Mutating a minibinder against a lytic transglycosylase domain-containing protein

The target is a lytic transglycosylase domain-containing protein from Candidatus Manganitrophus noduliformans.

Target sequence: MQNGLGRPILSETTPRADTLRRRRASRRFFTAAILLLFLVSSKNVEAFCFDEAGRMFAISPKLLEAIARHESRLDPEAINRNANGTYDYGLMQINSSWADHLGESIWKSLSNPCQNVKVGAWILSGCITQYGYNWTAVGCYNARSDQKRRKYERFIYRMLRSMVEMDSRSASR

Starting binder sequence: MKETEEELRKLVRRFYDLALEQTEEAMEEGYIKNEEEFKKILKKAVRKSYAFLKAYFKEIPSEQYELLKKIMEEEMKKEGLSD

Backbone model:
């Protein structure tokens, strides 16, 4: 070997000191990398404006996030084409039929994740105004048929439950 | 983004019309029972639409933002929805 080296006494003292240095350096890099990943992840979610949009329209930020997770998996550039030739865009999957109502400037701004969430929250707030703050209003966000609305409501409910359960585990000791 | 007064008035009116259409649909579906409730719900819907527009234009020169607010106040007064 050797690495066929046995265990020289210099090797044991030197490896111990080098090992501690490597473990400290590795621990510092690993800790810094985790902290950086945590900070970046936290900053991206805040940049999506769920809290601000929720305050603006009196909607739970958790509900808005649950919709975004279901609609786009939090991909701010998500695009899905529909059978009728329209498409859904961004975090909240805003349908392209809204472009004429919003106007060109607001529609183009939907490439900004925060604006996409604010428009989605505004659309949902319209449903809430009509039906009340309940699951009927959530179904109104997505669907044209009663069957698709009920299915959509169940998906959002499951997503919201999953997010709440994760928060409870993080807070639980 | 530099919107003319005409463009801002058109945008404010479009968002008012969306709120109105939405409220009319709710009444047709039986969620709004009478004219008094209709006016209350419409006012709420218009306020939500205008809150969105105000937030969107807050990053624009203050004179356009103040013009937007003035147009919204004029529209609300004209439609009998003033506070």
């Amino acid at each position: 070997m050797q690495n066929g080296l046995g265990r020289p006494i210099l090797s044991e003292t030197t490896p111990r000191a080098d090992t501690l240095r490597r473990r400290r350096a590795s621990r510092r890099f690993f800790t810094a990398a985790i902290l950086l990943l945590f900070l970046v992840s936290s900053k991206n979610v805040e940049a999506f404006c769920f809290d601000e949009a929720g305050r603006m329209f009196a909607i739970s930020p958790k509900l808005l996030e649950a919709i975004a997770r279901h609609e786009s998996r939090l991909d701010p550039e998500a695009i899905n084409r529909n059978a009728n030739g329209t498409y859904d865009y961004g975090l909240m999957q805003i349908n392209s039929s809204w472009a004429d109502h919003l106007g060109e400037s607001i529609w183009k701004s939907l490439s900004n994740p925060c604006q996409n969430v604010k428009v989605g929250a505004w659309i949902l707030s319209g449903c809430i105004t009509q039906y009340g703050y309940n699951w009927t209003a959530v179904g109104c966000y997505n669907a044209r048929s009663d069957q698709k609305r009920r299915k959509y409501e169940r998906f959002i409910y499951r997503m919201l439950r999953s997010m709440v359960e994760m928060d409870s585990r993080s807070a639980s000791r | 983004m530099k919107e003319t007064e005409e463009e801002l008035r058109k945008l404010v009116r479009r968002f008012y019309d969306l709120a109105l259409e939405q409220t009319e649909e709710a009444m047709e579906e039986g969620y709004i029972k009478n004219e008094e409730e209709f006016k209350k719900i419409l006012k709420k819907a218009v306020r939500k639409s205008y809150a969105f527009l105000k937030a969107y234009f807050k990053e624009i020169p203050s004179e356009q933002y103040e013009l937007l607010k003035k147009i919204m106040e004029e529209e609300m007064k004209k439609e009998g929805l003033s506070d």

All structures and binding outcomes here are computed predictions, and none comes from an experiment.

The first design carries F52W, in the binder's second helix, and is a poorer predicted binder than the start. F52 lies against target F57, I106, K118, V119 and W122, a largely hydrophobic patch. Tryptophan keeps those partners and adds a hydrogen bond to the backbone of target K118, so the contacts alone do not explain the loss. The larger ring may simply fit less comfortably. The starting sequence remains the best design so far.

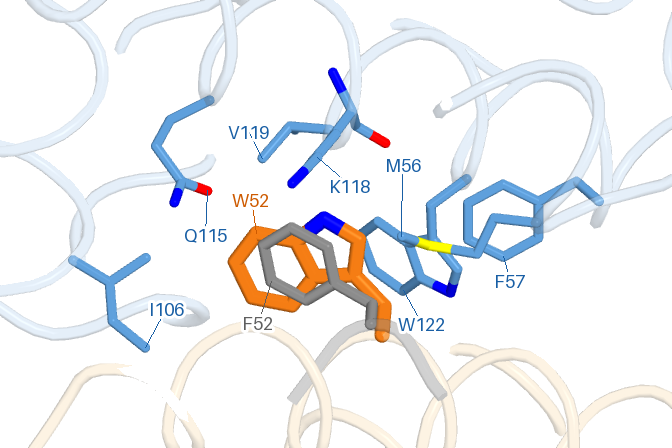
F52W among target F57, I106, K118, V119 and W122, with the old side chain in gray, the new one in orange and target residues in blue. In every panel, a dashed line is a polar contact in that particular model; some don't hold up in repeat predictions, and the text doesn't count them.

I41R, also in the second helix, leaves predicted affinity about where it was. The isoleucine only grazes target T129, whereas arginine reaches the backbone of target Q130 and hydrogen-bonds to it. Binder Y56 also picks up a hydrogen bond to target S105. Exposed hydrogen bonds compete with water, which may be why these add so little. The mutation is not kept.

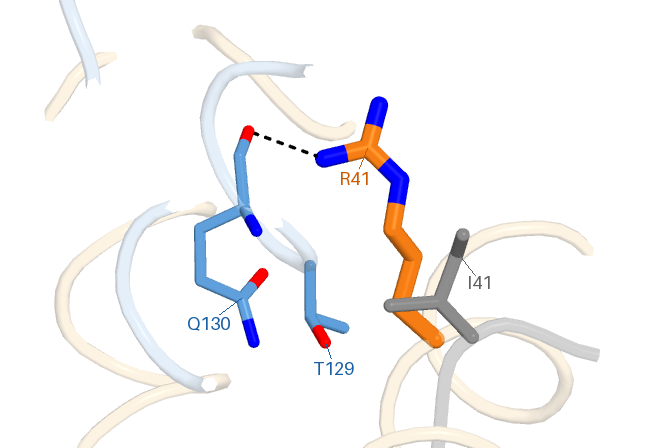
I41R beside target T129 and Q130.

Next is E3K, in the loop at the binder's N-terminus, which is expected neither to help nor to hurt. A faint contact between the glutamate and target S105 becomes a hydrogen bond from the lysine. That even a charge reversal makes no clear difference suggests that this position is peripheral, and the binder retains E3.

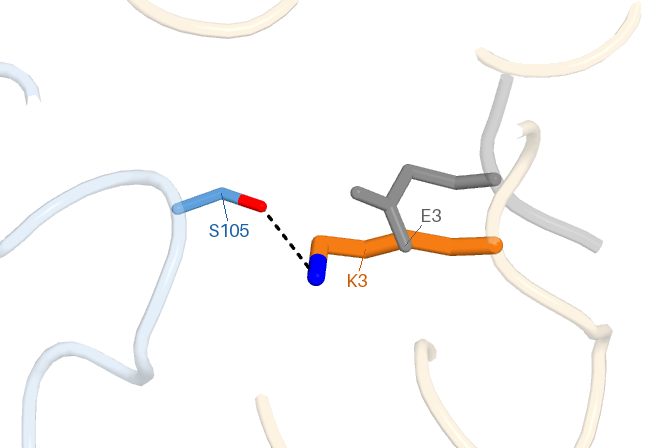
E3K next to target S105.

With E29Q, in the first helix, predicted binding is essentially unchanged. The glutamate hydrogen-bonds to target Y131. Glutamine does the same and also bonds to target Q130, while binder Y56 gains a hydrogen bond to target S105. The negative charge seems dispensable here, but the neutral amide brings no evident advantage and is not carried forward.

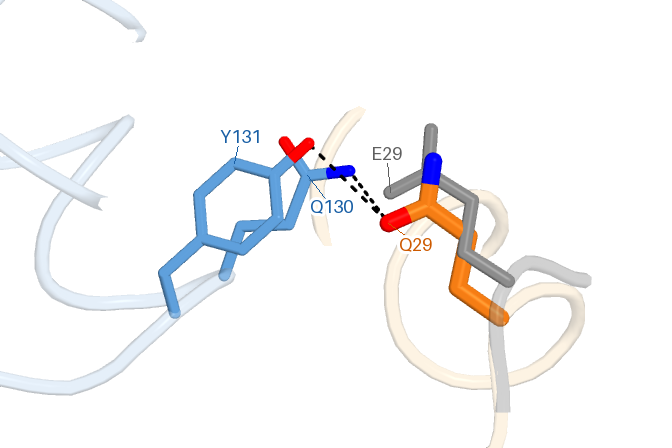
E29Q with target Q130 and Y131.

A55M, in the second helix, is predicted to weaken binding. The alanine rests against target M56. Methionine holds that contact and extends to target K118, and the hydrogen bond from binder Y56 to target S105 appears again. No lost contact accounts for the result. One possibility is that a long, flexible, nonpolar side chain is costly to hold in place and offers nothing to the charged end of the neighboring lysine. The mutation is dropped.

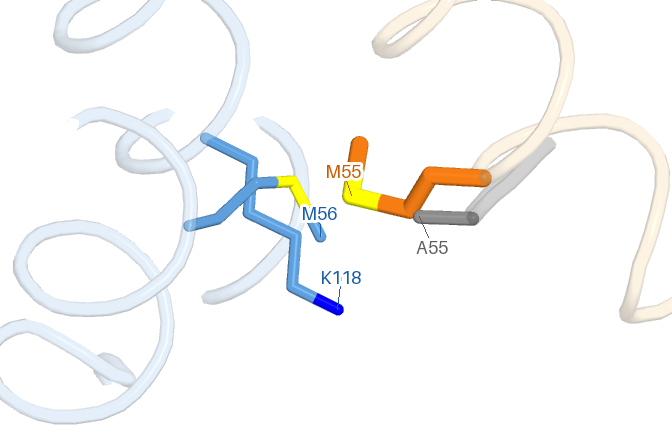
A55M alongside target M56 and K118.

K48N, in the same helix, is predicted to strengthen binding. The lysine lies along target F57 and S125, hydrogen-bonding to the backbone of S125 and to target T129. The shorter asparagine keeps only the contact with F57. Elsewhere, binder K58 forms a salt bridge with target E52, although this also puts it near the positive charge of target K118. The thinner contacts at position 48 do not explain a gain. Perhaps confining the lysine and stripping away its water costs more than its hydrogen bonds return, or perhaps the smaller residue lets the helix settle differently. The K48N design becomes the best design so far.

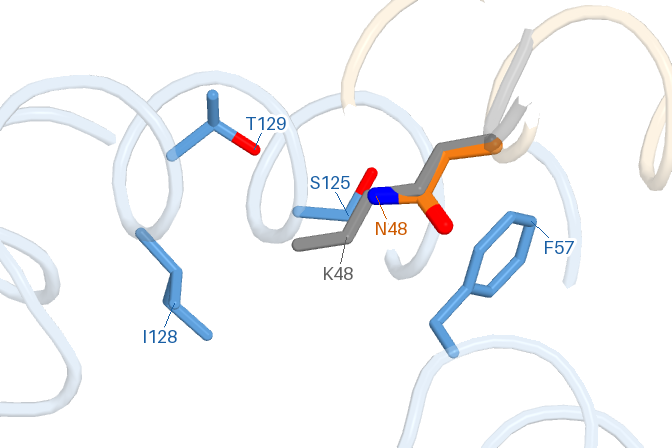
K48N near target F57, S125, I128 and T129.

Adding K44E, in the second helix, makes no real difference to predicted affinity. Lysine and glutamate alike just brush target T129, so neither charge has an apparent partner. Binder K58 loses both its salt bridge to target E52 and its closeness to target K118, changes that may offset each other. K44 stays.

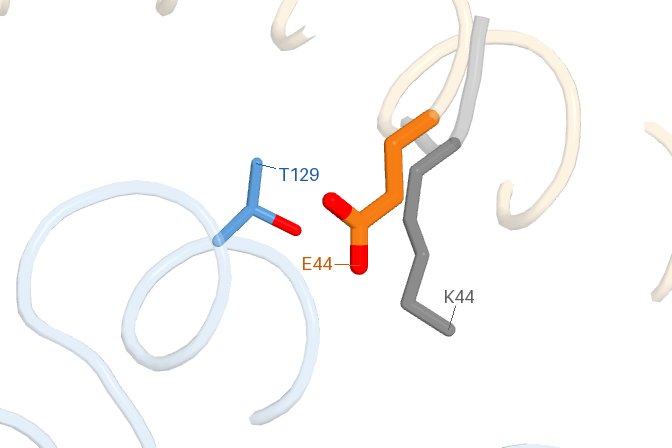
K44E beside target T129.

The design with Q22K, in the first helix, is about as good a predicted binder as the best design so far. In the K48N background, the glutamine makes only glancing contact with target W98, G126 and Q130. The lysine places its positive charge near target R144. Such a pairing is repulsive in principle, but solvent may screen it enough to matter little. The mutation is set aside.

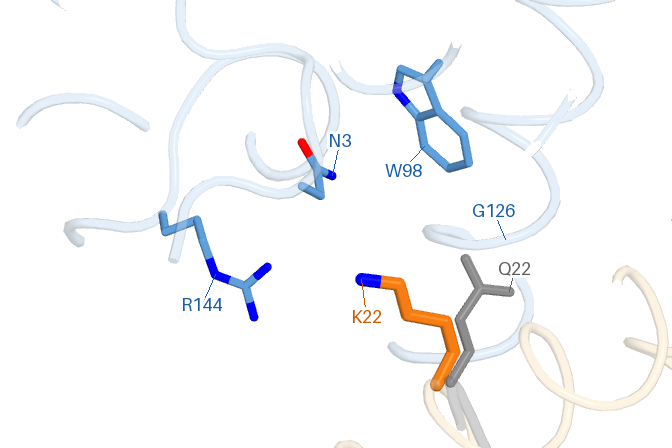
Q22K with target N3, W98, G126 and R144.

At binder position 55, A55N raises predicted affinity. Where alanine meets only target M56, asparagine sits against both M56 and target K118 and hydrogen-bonds to target E52 and K118. Methionine also reaches K118 in the earlier design, yet is expected to hurt, so the benefit probably comes from polar pairing more than from added bulk. An amide can donate a hydrogen bond to a carboxylate and accept one from a lysine. The comparison is imperfect, because methionine is tried without K48N. The best design so far is now K48N/A55N.

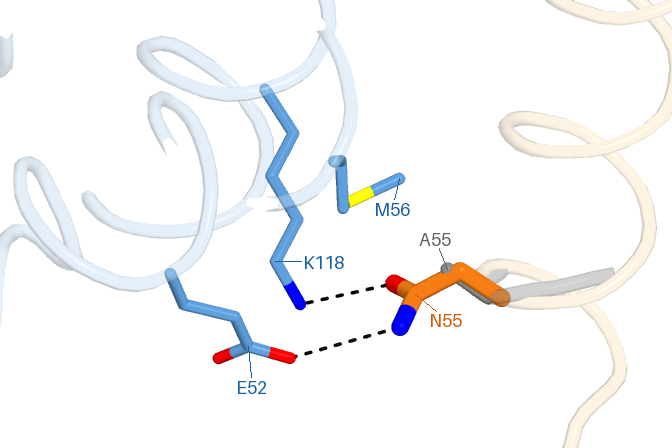
A55N among target E52, M56 and K118.

L18H, in the first helix, gives a better predicted binder. Histidine nestles against the same target residues as leucine: W98, H101 and W122. Nearby, binder F15 gains contact with target H101, and binder Q22 closes up to target G126. The histidine's partners all have aromatic rings, so a flat, partly polar ring may suit them better than a branched aliphatic side chain, and may help seat the surrounding helix. The mutation is kept, making L18H/K48N/A55N the best design so far.

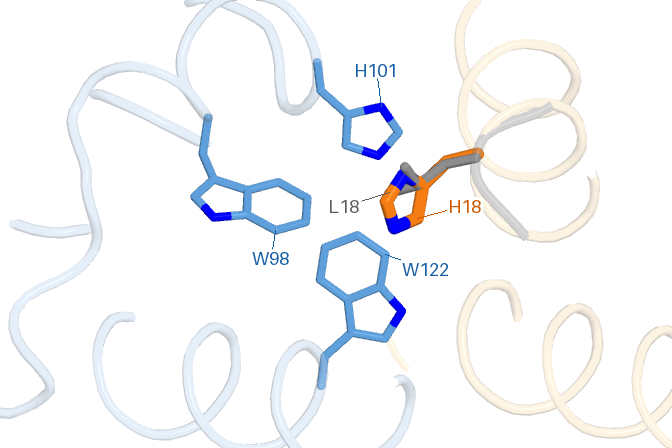
L18H against target W98, H101 and W122.

Predicted binding holds steady with K58S, in the loop after the second helix. The lysine forms a salt bridge with target E52 while lying close to the similarly charged target K118. Serine makes no lasting contact with the target. Attraction and repulsion disappear together and may roughly cancel, which also casts doubt on this salt bridge as the source of the gain from K48N. The binder keeps K58.

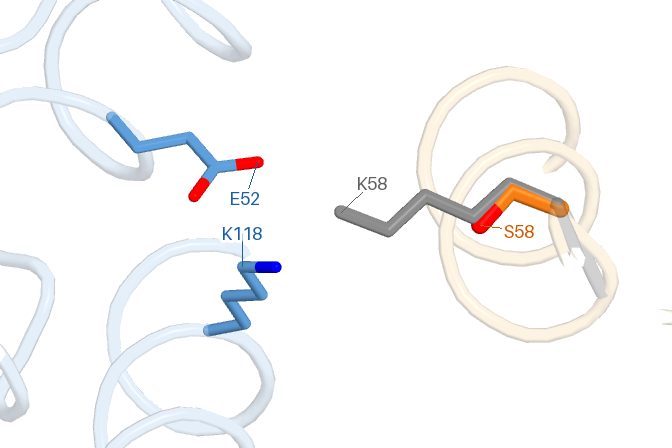
K58S near target E52 and K118.

With R14M, in the first helix, predicted affinity falls sharply. The arginine lies against target H101 and hydrogen-bonds to its backbone. Methionine cannot donate such a bond and only skims target D100, H101 and G103. Binder F15 also loses contact with target H101, and binder I41 with target T129. Since the losses reach both binder helices, the arginine plausibly acts as an anchor that helps position the whole binder. R14 is retained.

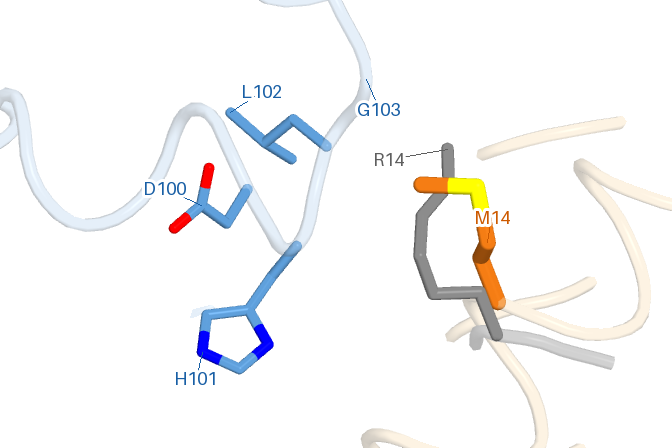
R14M beside target D100, H101, L102 and G103.

I41T has no appreciable effect on predicted binding. In the best design so far, binder I41 rests on target T129, and the smaller threonine leaves only a light touch there. Together with the similar result for arginine, this suggests a tolerant position whose contact contributes little. The mutation is not adopted.

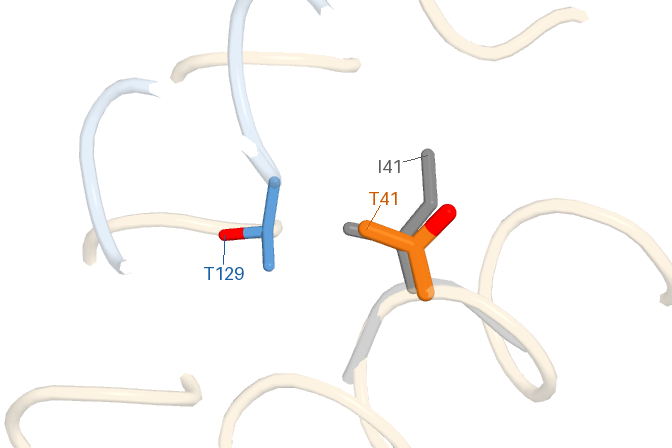
I41T next to target T129.

Y56Q, in the second helix, is expected to hurt. The tyrosine leans on target I106 and hydrogen-bonds to the backbone of target S105. Glutamine still meets I106 but bonds to target Q115 instead, and binder F15 loses its own contact with I106. A rigid aromatic ring probably covers this hydrophobic spot better than a flexible amide, and the replacement hydrogen bond does not seem to compensate. Y56 stays in place.

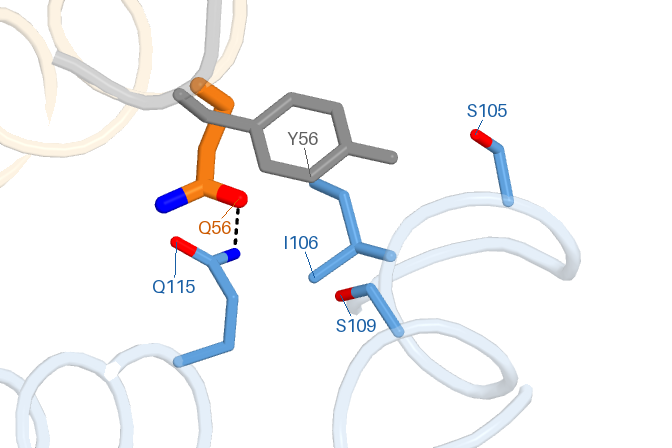
Y56Q with target S105, I106, S109 and Q115.

Y31W, in the loop following the first helix, yields neither a better nor a poorer predicted binder. Either ring lies against target Y131, and the larger one finds no additional partner. Tyrosine appears to supply what this contact can use, and it remains in the binder.

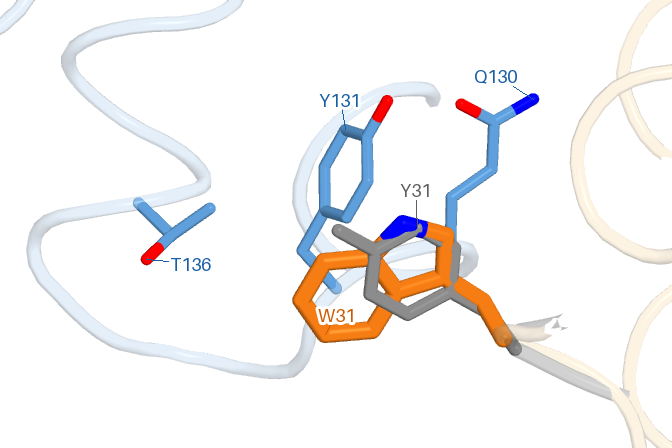
Y31W near target Q130, Y131 and T136.

F52G is predicted to weaken binding greatly. Binder F52 fits against target I106, K118, V119 and W122, while glycine, with no side chain, makes only marginal contact with target F57 and W122. The effects spread: binder F15 parts from target I106, binder H18 from target W122, and binder I41 from target T129. Binder N48 gains hydrogen bonds to target S125 and, through its backbone, to W122, but these do not rescue the design. Removing the ring likely leaves a hollow in the hydrophobic center of the interface, and glycine may also loosen the helix. With tryptophan also a poorer predicted binder, the site seems to suit a ring of phenylalanine's size. The mutation is discarded.

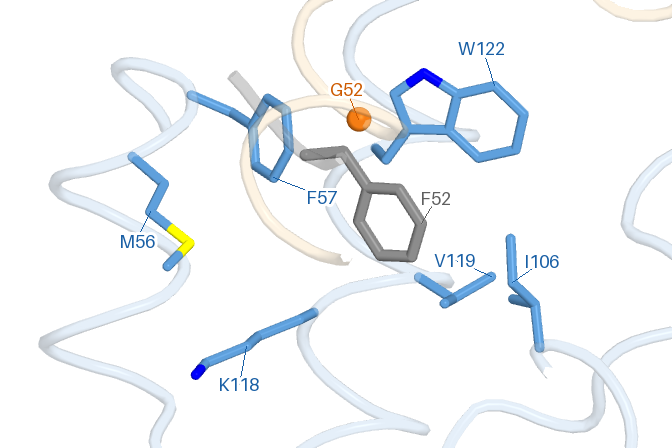
F52G among target M56, F57, I106, K118, V119 and W122.

The best design overall is L18H/K48N/A55N. It is a far better predicted binder than the start, and its interface is modelled with confidence.

Final binder sequence: MKETEEELRKLVRRFYDHALEQTEEAMEEGYIKNEEEFKKILKKAVRNSYAFLKNYFKEIPSEQYELLKKIMEEEMKKEGLSD

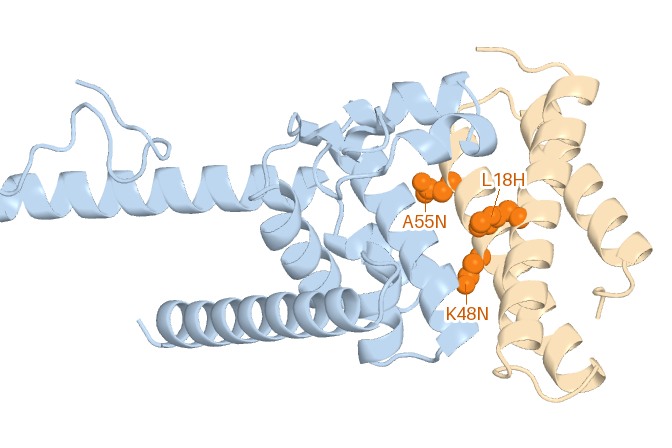
The whole final complex, with the target in pale blue, the binder in pale orange and the side chains of L18H/K48N/A55N as orange spheres.

The predictions favor a binder that lays aromatic side chains across the target's helical surface around W98, H101, L102, I106, V119 and W122. Binder F52 is central, with phenylalanine preferred over both tryptophan and glycine. Tyrosine at binder position 56 combines cover for target I106 with a hydrogen bond to the backbone of target S105, and histidine at position 18 is favored over leucine among the target's rings. Binder F15 and S49 also engage target W122, though neither is tested by mutation.

Around that center, the predictions favor particular polar residues in the binder: arginine at 14 to hold the backbone of target H101, asparagine at 55 to pair with target E52 and K118, and asparagine over lysine at 48, beside target F57. Binder positions 3, 22, 29, 31, 41, 44 and 58 tolerate the substitutions tried, and an extra hydrogen bond at the rim is not by itself enough to raise predicted affinity. The changes to avoid are methionine at 55, tryptophan at 52, glutamine at 56 and, with the largest predicted losses, methionine in place of R14 or removal of the F52 ring.